# Nanobody design against a DUF4440 domain

The nanobody studied here covers a mixed surface on a DUF4440 domain-containing protein from Actinomycetes. A helical face carries arginines, alanines and a leucine, while neighboring loops and strands add aspartates and more hydrophobic side chains. All structures and binding changes below are computational predictions, not experimental observations.

Target sequence: MDGQITEFARRWAAAELAGDVGALEELLTEDFRAVGPRGFVLDKEGWLRRYREDLLLHDLFEWRQIEVRRYGSTAIVIGVQSQQSTYNGTDADGHFRMTQFLTRVDGRGWRLAGAHLSPISELSAV

Starting nanobody: QVQLVESGGGLVQAGGSLRLSCAASGSMSSFTMTGWYRQAPGKQRELVAAIRRDGKLIYADSVKGRFTLSRDNAKNTVYLQMNSLKPEDTAVYYCNVVYLEQYWGQGTQVTVSS

Folding the sequences together gives this model.
């Protein structure tokens, strides 16, 4: 298993948990795009603004059950994002299956280029 | 690598007080977030209190007004003053630091008897 990708995963999750915009500036590519669980697209500025404006607060943020597939200078990571959170004063707790697209950036190591989140429905668990 | 050492846990009657301490290796002012989590048997680990680098304090709703988080940057130590303790505060309390990654202490048991 690529230890640098595993280290990236830990740093990314810690930065999200802490709302650390400075760390996320370095962990995300400049052209970063994410598709949220309702299908809307955020760019890097939109992703960071959630923390910069104190809209999103995490009491718990876990990135677990990750599977890494590496293709040279790119990688696909699939895992489960579990959070206990508040968005603009409203409950934002949830579990999401997330696909991350990572790329190596010369001299900087691995960076998150894209993400896609799908909600994990608890109703289908019977 | 950040090493964390908790102390101050123990057994106390309901309504009592405890003060937890967490000493960290490295500079406390460099940490993005420092605080305490707790985990009761059969429950998921939950945030108790944290302080961000910019000084913003975060408390779980269940402890607001009873618990106070503080830090001493000269001693690289964070404190959790726990007053008006309730049996539902019984848990293992973990010091947590964010510095590039998350770091955790070994945990200290707090038991509040009724």
């Amino acid at each position: 298993m690529d230890g640098q990708i595993t280290e990236f995963a830990r740093r990314w999750a810690a930065a999200e948990l802490a709302g650390d915009v400075g760390a996320l500036e370095e962990l995300l590519t400049e052209d970063f795009r994410a598709v949220g669980p309702r299908g809307f697209v955020l760019d890097k500025e939109g992703w960071l603004r959630r923390y910069r404006e104190d809209l999103l607060l995490h009491d718990l943020f876990e990135w677990r059950q990750i599977e890494v597939r590496r293709y040279g200078s790119t990688a696909i990571v699939i895992g489960v994002q579990s959070q206990q959170s508040t968005y603009n004063g409203t409950d934002a707790d949830g579990h999401f299956r997330m696909t991350q697209f990572l790329t190596r950036v010369d001299g900087r190591g691995w960076r998150l280029a894209g993400a896609h989140l799908s909600p994990i429905s608890e109703l289908s668990a019977v | 690598q950040v090493q964390l050492v908790e102390s101050g846990g123990g057994l106390v009657q309901a309504g009592g007080s405890l003060r937890l301490s967490c000493a960290a290796s490295g500079s406390m002012s460099s940490f993005t977030m420092t605080g305490w989590y707790r985990q009761a048997p059969g429950k998921q680990r939950e945030l108790v209190a944290a302080i961000r680098r910019d000084g913003k304090l975060i408390y779980a709703d269940s402890v607001k007004g009873r618990f106070t988080l503080s830090r001493d940057n000269a001693k690289n130590t964070v404190y959790l003053q726990m007053n008006s303790l309730k049996p539902e505060d019984t848990a293992v309390y973990y010091c947590n630091v964010v510095y590039l990654e998350q770091y955790w202490g070994q945990g200290t048991q707090v038991t509040v008897s009724s």

Numbering is sequential along each chain, without antibody conventions. Initially, the binder's CDR1 meets target L17, A18 and D20, CDR2 meets D54 and L57, and CDR3 lies along the helix from R10 to L17. The framework reaches target D59 and Q84. Substitutions are always in the binder, and each candidate is built from, and compared with, the best design so far.

## T32L

The predicted effect of T32L is large and positive. In CDR1, threonine hydrogen-bonds to target D20 and rests against it. Leucine gives up that bond but touches A15, A18, D20 and A23. Alanine-rich surfaces offer mostly nonpolar contact, which probably suits the larger hydrocarbon side chain. L32 is carried forward.

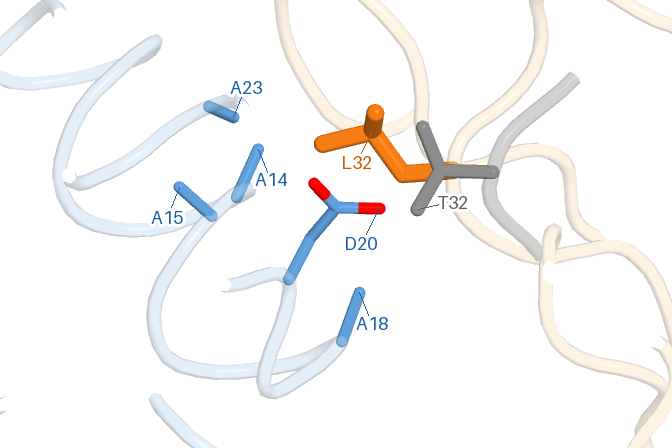
T32L beside target A15, A18, D20 and A23, with the old side chain gray, the new one orange and target residues blue. In every panel, a dashed line is a polar contact in that particular model; the discussion ignores those that don't recur across predictions.

## M28I/L100G

M28I/L100G scores far below the T32L design. CDR1 position 28 has no stable target contact with either side chain, and CDR3 position 100 only grazes target R10, R11 and A14 before and after. Binder L32 loses A15 and A23, suggesting an indirect effect that cannot be assigned to either substitution here.

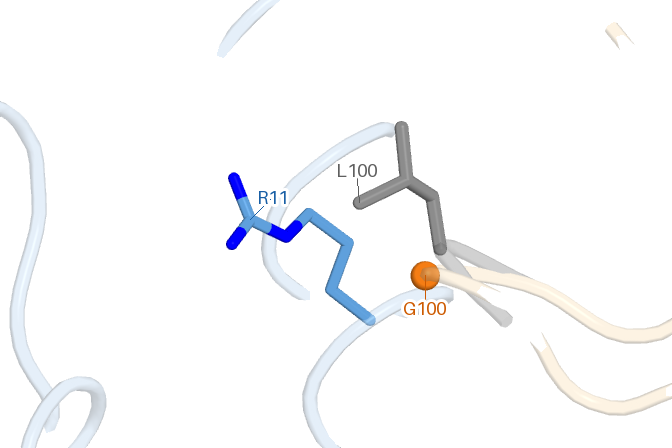
L100G near target R11.

## I58N/L100G

The calculation favors I58N/L100G. In CDR2, asparagine preserves isoleucine's contact with target L57 and adds a hydrogen bond to D59, a natural partner for its amide. G100 remains marginal to the interface. The new bond is a plausible explanation, although the substitutions are not separated. Both are kept.

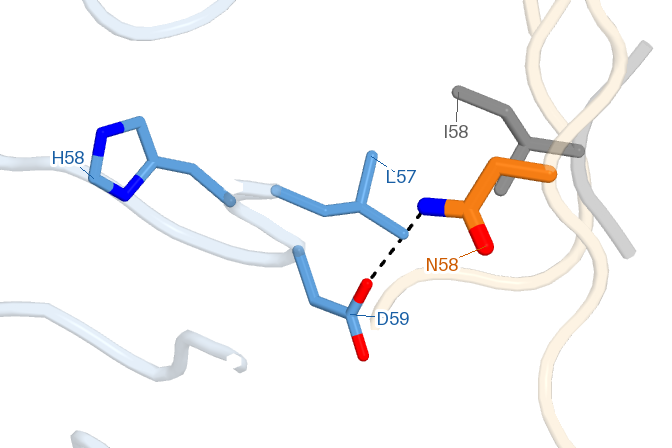
I58N beside target L57, H58 and D59.

## L32I/K56N/V98I

L32I/K56N/V98I ranks worse. Position 32 still touches target D20, and in CDR3, I98 extends valine's contact with A14 to L17 and A18. However, N56 in CDR2 loses lysine's salt bridge to target D54, and binder R53 loses its bridge to D20. The missing charge pairs may outweigh the added packing.

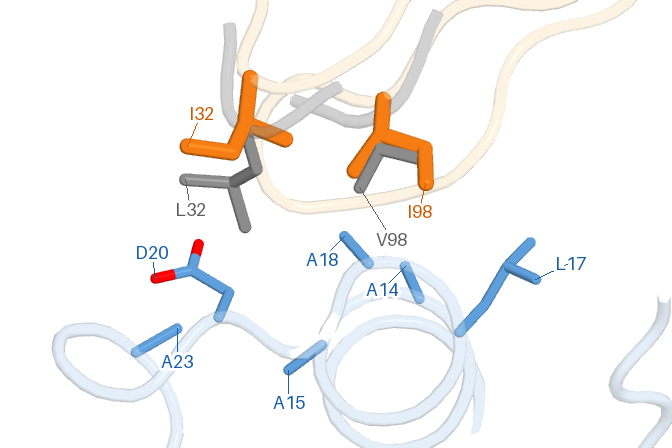
V98I and L32I near target A14, A15, L17, A18, D20 and A23.

## R53H

R53H is predicted to be strongly deleterious. The CDR2 arginine forms a salt bridge with target D20, whereas the shorter, mostly neutral histidine makes no lasting contact. Binder K56 and N58 also lose packing against D54 and L57, so a long cationic side chain here may help seat the loop.

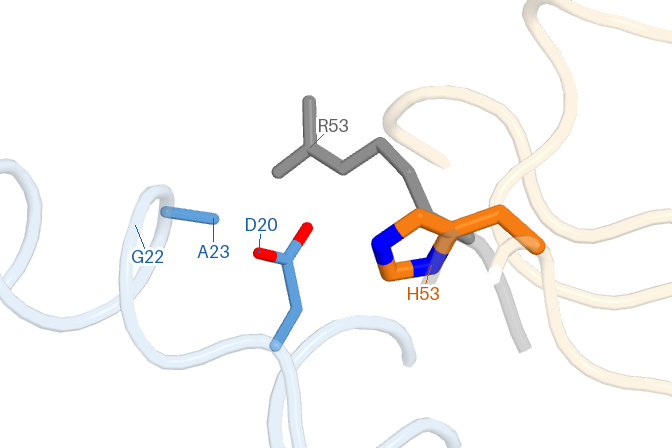
R53H near target D20, G22 and A23.

## K56Y/Q102R

K56Y/Q102R ranks far worse, and the binder cannot be placed reliably. Tyrosine removes the charge that pairs with target D54. Arginine brings a charge to CDR3, where glutamine lies against the nonpolar A14 and L17. Either could be costly, but the new contacts are unknown.

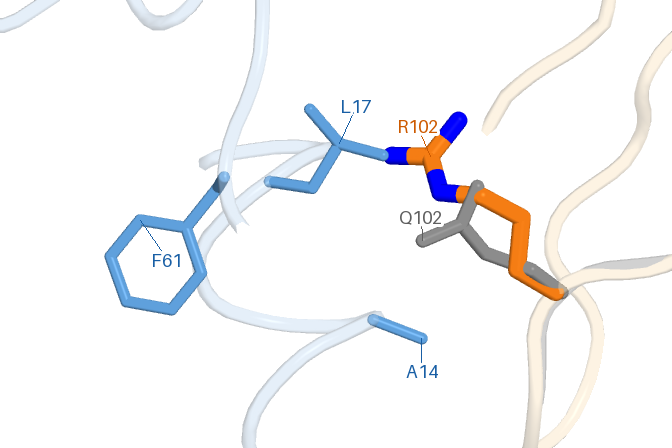
Q102R overlaid on the earlier design's pose, near target A14, L17 and F61.

## R53V/E101M

The calculation strongly disfavors R53V/E101M. Valine loses the salt bridge to target D20, and CDR2 packing recedes as it does with histidine. In CDR3, methionine touches target E7 and R11, removing glutamate's like-charge encounter with E7 but also its bridge to R10. Both lost bridges may contribute.

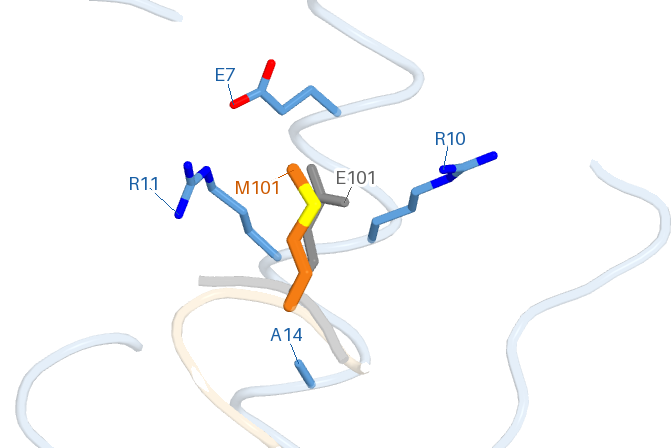
E101M beside target E7, R10, R11 and A14.

## M28I

On its own, M28I scores far below the best design so far. Neither side chain holds a target contact, and although binder N58 loses its packing on L57, the contacts do not explain so large a drop. Isoleucine's branching might alter the shape of CDR1. This substitution could also account for the earlier M28I/L100G result.

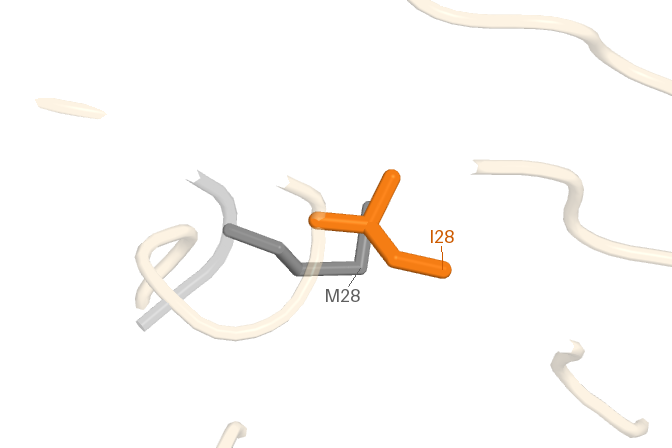
M28I, with no target residue close enough to be drawn.

## L32F/V98Y

L32F/V98Y has a large negative predicted effect and yields no dependable binding geometry. Binder L32 normally rests on target D20, and V98 on A14. Aromatic rings may be too bulky for these close contacts, though either one could be responsible.

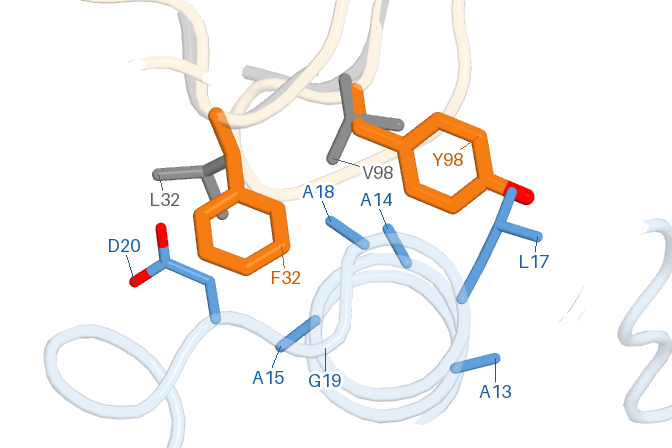
V98Y and L32F overlaid on the earlier design's pose, near target A14, A15, L17, A18 and D20.

## E101L

E101L is heavily disfavored by the calculation, which leaves the binder's position uncertain. Glutamate lies against target R10 and R11 and forms a salt bridge with R10. Considered alongside the methionine candidate, this suggests that a sizable hydrophobic group is poorly suited to this charged patch.

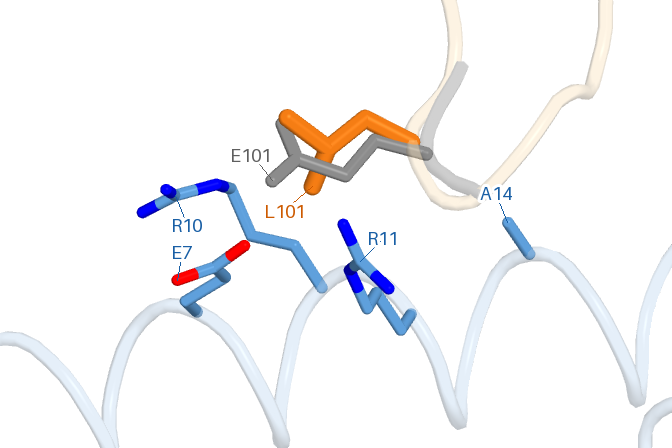
E101L overlaid on the earlier design's pose, near target E7, R10, R11 and A14.

## L32F/N58Y

L32F/N58Y ranks much worse, again without a trustworthy complex. Phenylalanine replaces the leucine against target D20, and tyrosine replaces the compact amide that touches L57 and bonds to D59. Both candidates containing F32 fare badly, casting suspicion on it without isolating it.

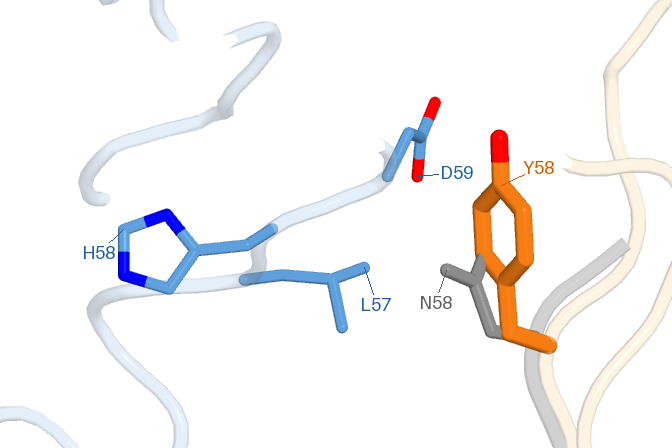
N58Y overlaid on the earlier design's pose, near target L57, H58 and D59.

## R53K/G100D/E101S

R53K/G100D/E101S is predicted to be beneficial. K53 retains a positive charge but only brushes target D20, losing the salt bridge. D100 settles against R11, which glycine scarcely reaches. S101 still touches R10, giving up both the bridge to it and the like-charge encounter with E7.

Elsewhere, binder L32 gains target A18, V98 gains L17, and Q102 hydrogen-bonds to the F61 backbone, while K56 loses packing on D54. Moving the acid from 101 to 100 may fit the helix better, but the substitutions share the credit. Evidently neither lost bridge is indispensable in this combination. All three substitutions are carried forward.

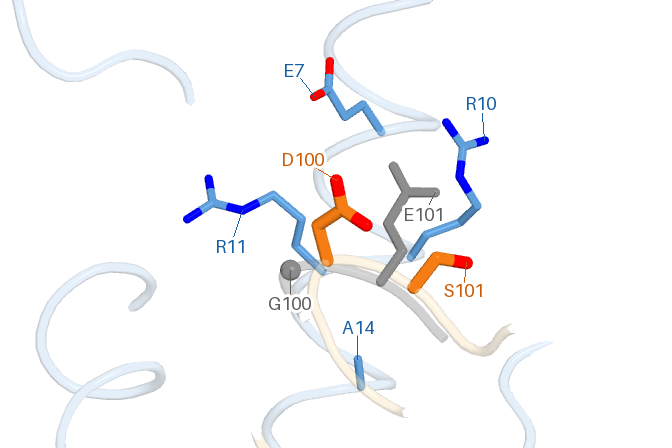
E101S and G100D beside target E7, R10, R11 and A14.

## L32I

L32I scores well below the new best design, a large drop for an isomer. Leucine sits against target A18 and D20, which isoleucine hardly reaches. Binder R52 also loses its bridge to D54, and V98 its contact with L17, despite a new backbone hydrogen bond from R45 to target Q84. Branching closer to the backbone apparently fits this site less well.

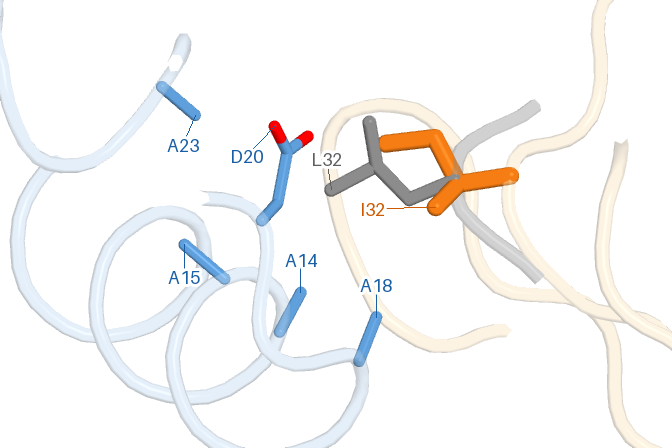
L32I near target A14, A15, A18, D20 and A23.

## R52K/V98F/S101T

The predicted effect of R52K/V98F/S101T is sharply negative, and no reliable arrangement emerges. The substitutions alter CDR2's R52 bridge to target D54, V98's packing on A14 and L17, and S101's contact with R10. Crowding by a ring at 98 would agree with the tyrosine candidate, but remains unproven.

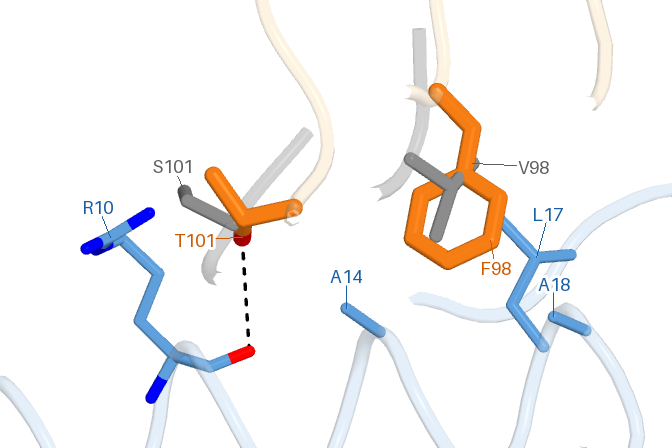
V98F and S101T near target R10, A14, L17 and A18.

## D100K

D100K ranks far worse. Aspartate rests against target R11, while lysine only skims E7, R10, R11 and A14. Repulsion between lysine and the arginines is a likely cause, and a new hydrogen bond from binder Q44 to target Q84 does not compensate.

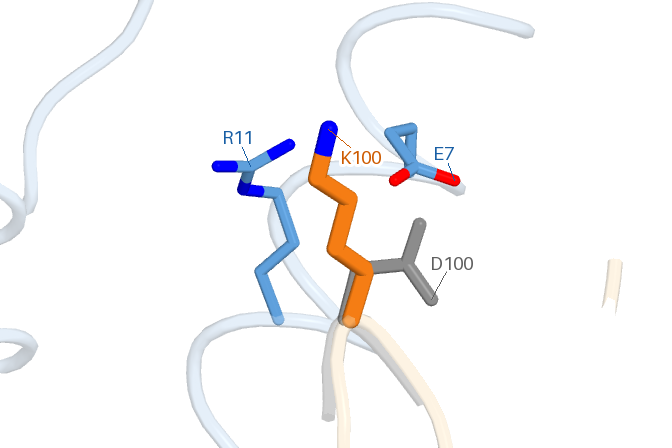
D100K near target E7 and R11.

## D100N

D100N is predicted to be highly deleterious. Aspartate's packing on target R11 gives way to a hydrogen bond between the two backbones. Because asparagine is similar in shape but neutral, the result suggests that the negative charge matters, even though D100 forms no modelled salt bridge.

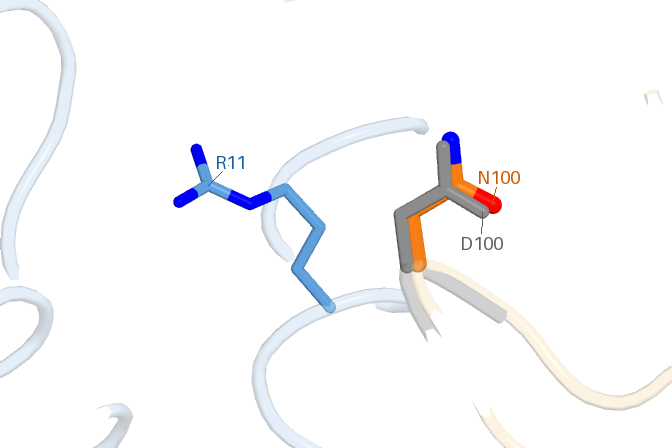
D100N beside target R11.

## D100T

The calculation disfavors D100T, though less severely. Threonine replaces the packing on target R11 with faint contact at R10, R11 and A14. Loss of charge again fits, but the contacts do not explain why threonine costs less than asparagine.

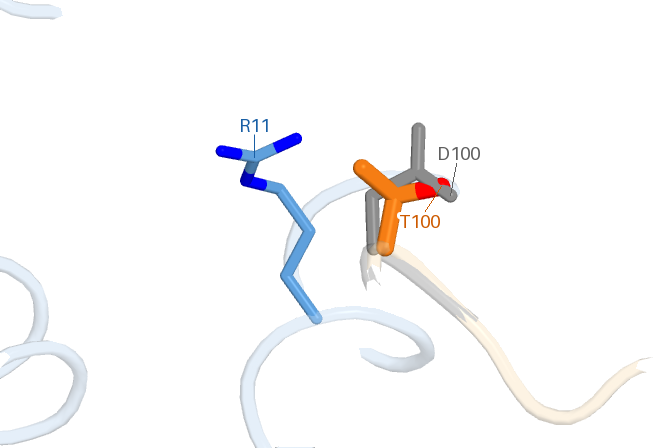
D100T beside target R11.

## The final design

The best design overall carries T32L/R53K/I58N/L100D/E101S. It ranks far better than the start in predicted binding, and its interface is modelled with confidence.

Final nanobody: QVQLVESGGGLVQAGGSLRLSCAASGSMSSFLMTGWYRQAPGKQRELVAAIRKDGKLNYADSVKGRFTLSRDNAKNTVYLQMNSLKPEDTAVYYCNVVYDSQYWGQGTQVTVSS

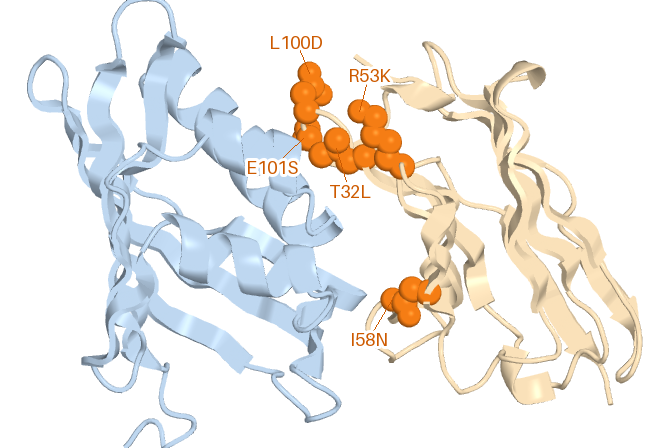
The final complex, with the target pale blue, the binder pale orange and side chains that differ from the start as orange spheres.

## What this target wants from a binder

Over the nonpolar patch at target A14, L17 and A18, the predictions favor moderate aliphatic side chains: leucine specifically at binder position 32, alongside M33 and V98. Q102 adds contact with L17 and a hydrogen bond to the F61 backbone.

At target R10 and R11, they favor aspartate at binder position 100, with a small polar serine at 101. Toward the target's aspartates, the preferred design offers R52 and K56 to D54, a positive residue at 53 near D20, and the N58 amide to D59. Framework Y37 and L47 complete the contact around target D59 and L60.

The predictions argue against isoleucine at binder position 28 or 32, histidine at 53, leucine at 101, and replacing the acid at 100. Aromatic substitutions at 32, 56, 58 and 98 also appear risky, although each occurs only in combination with other changes.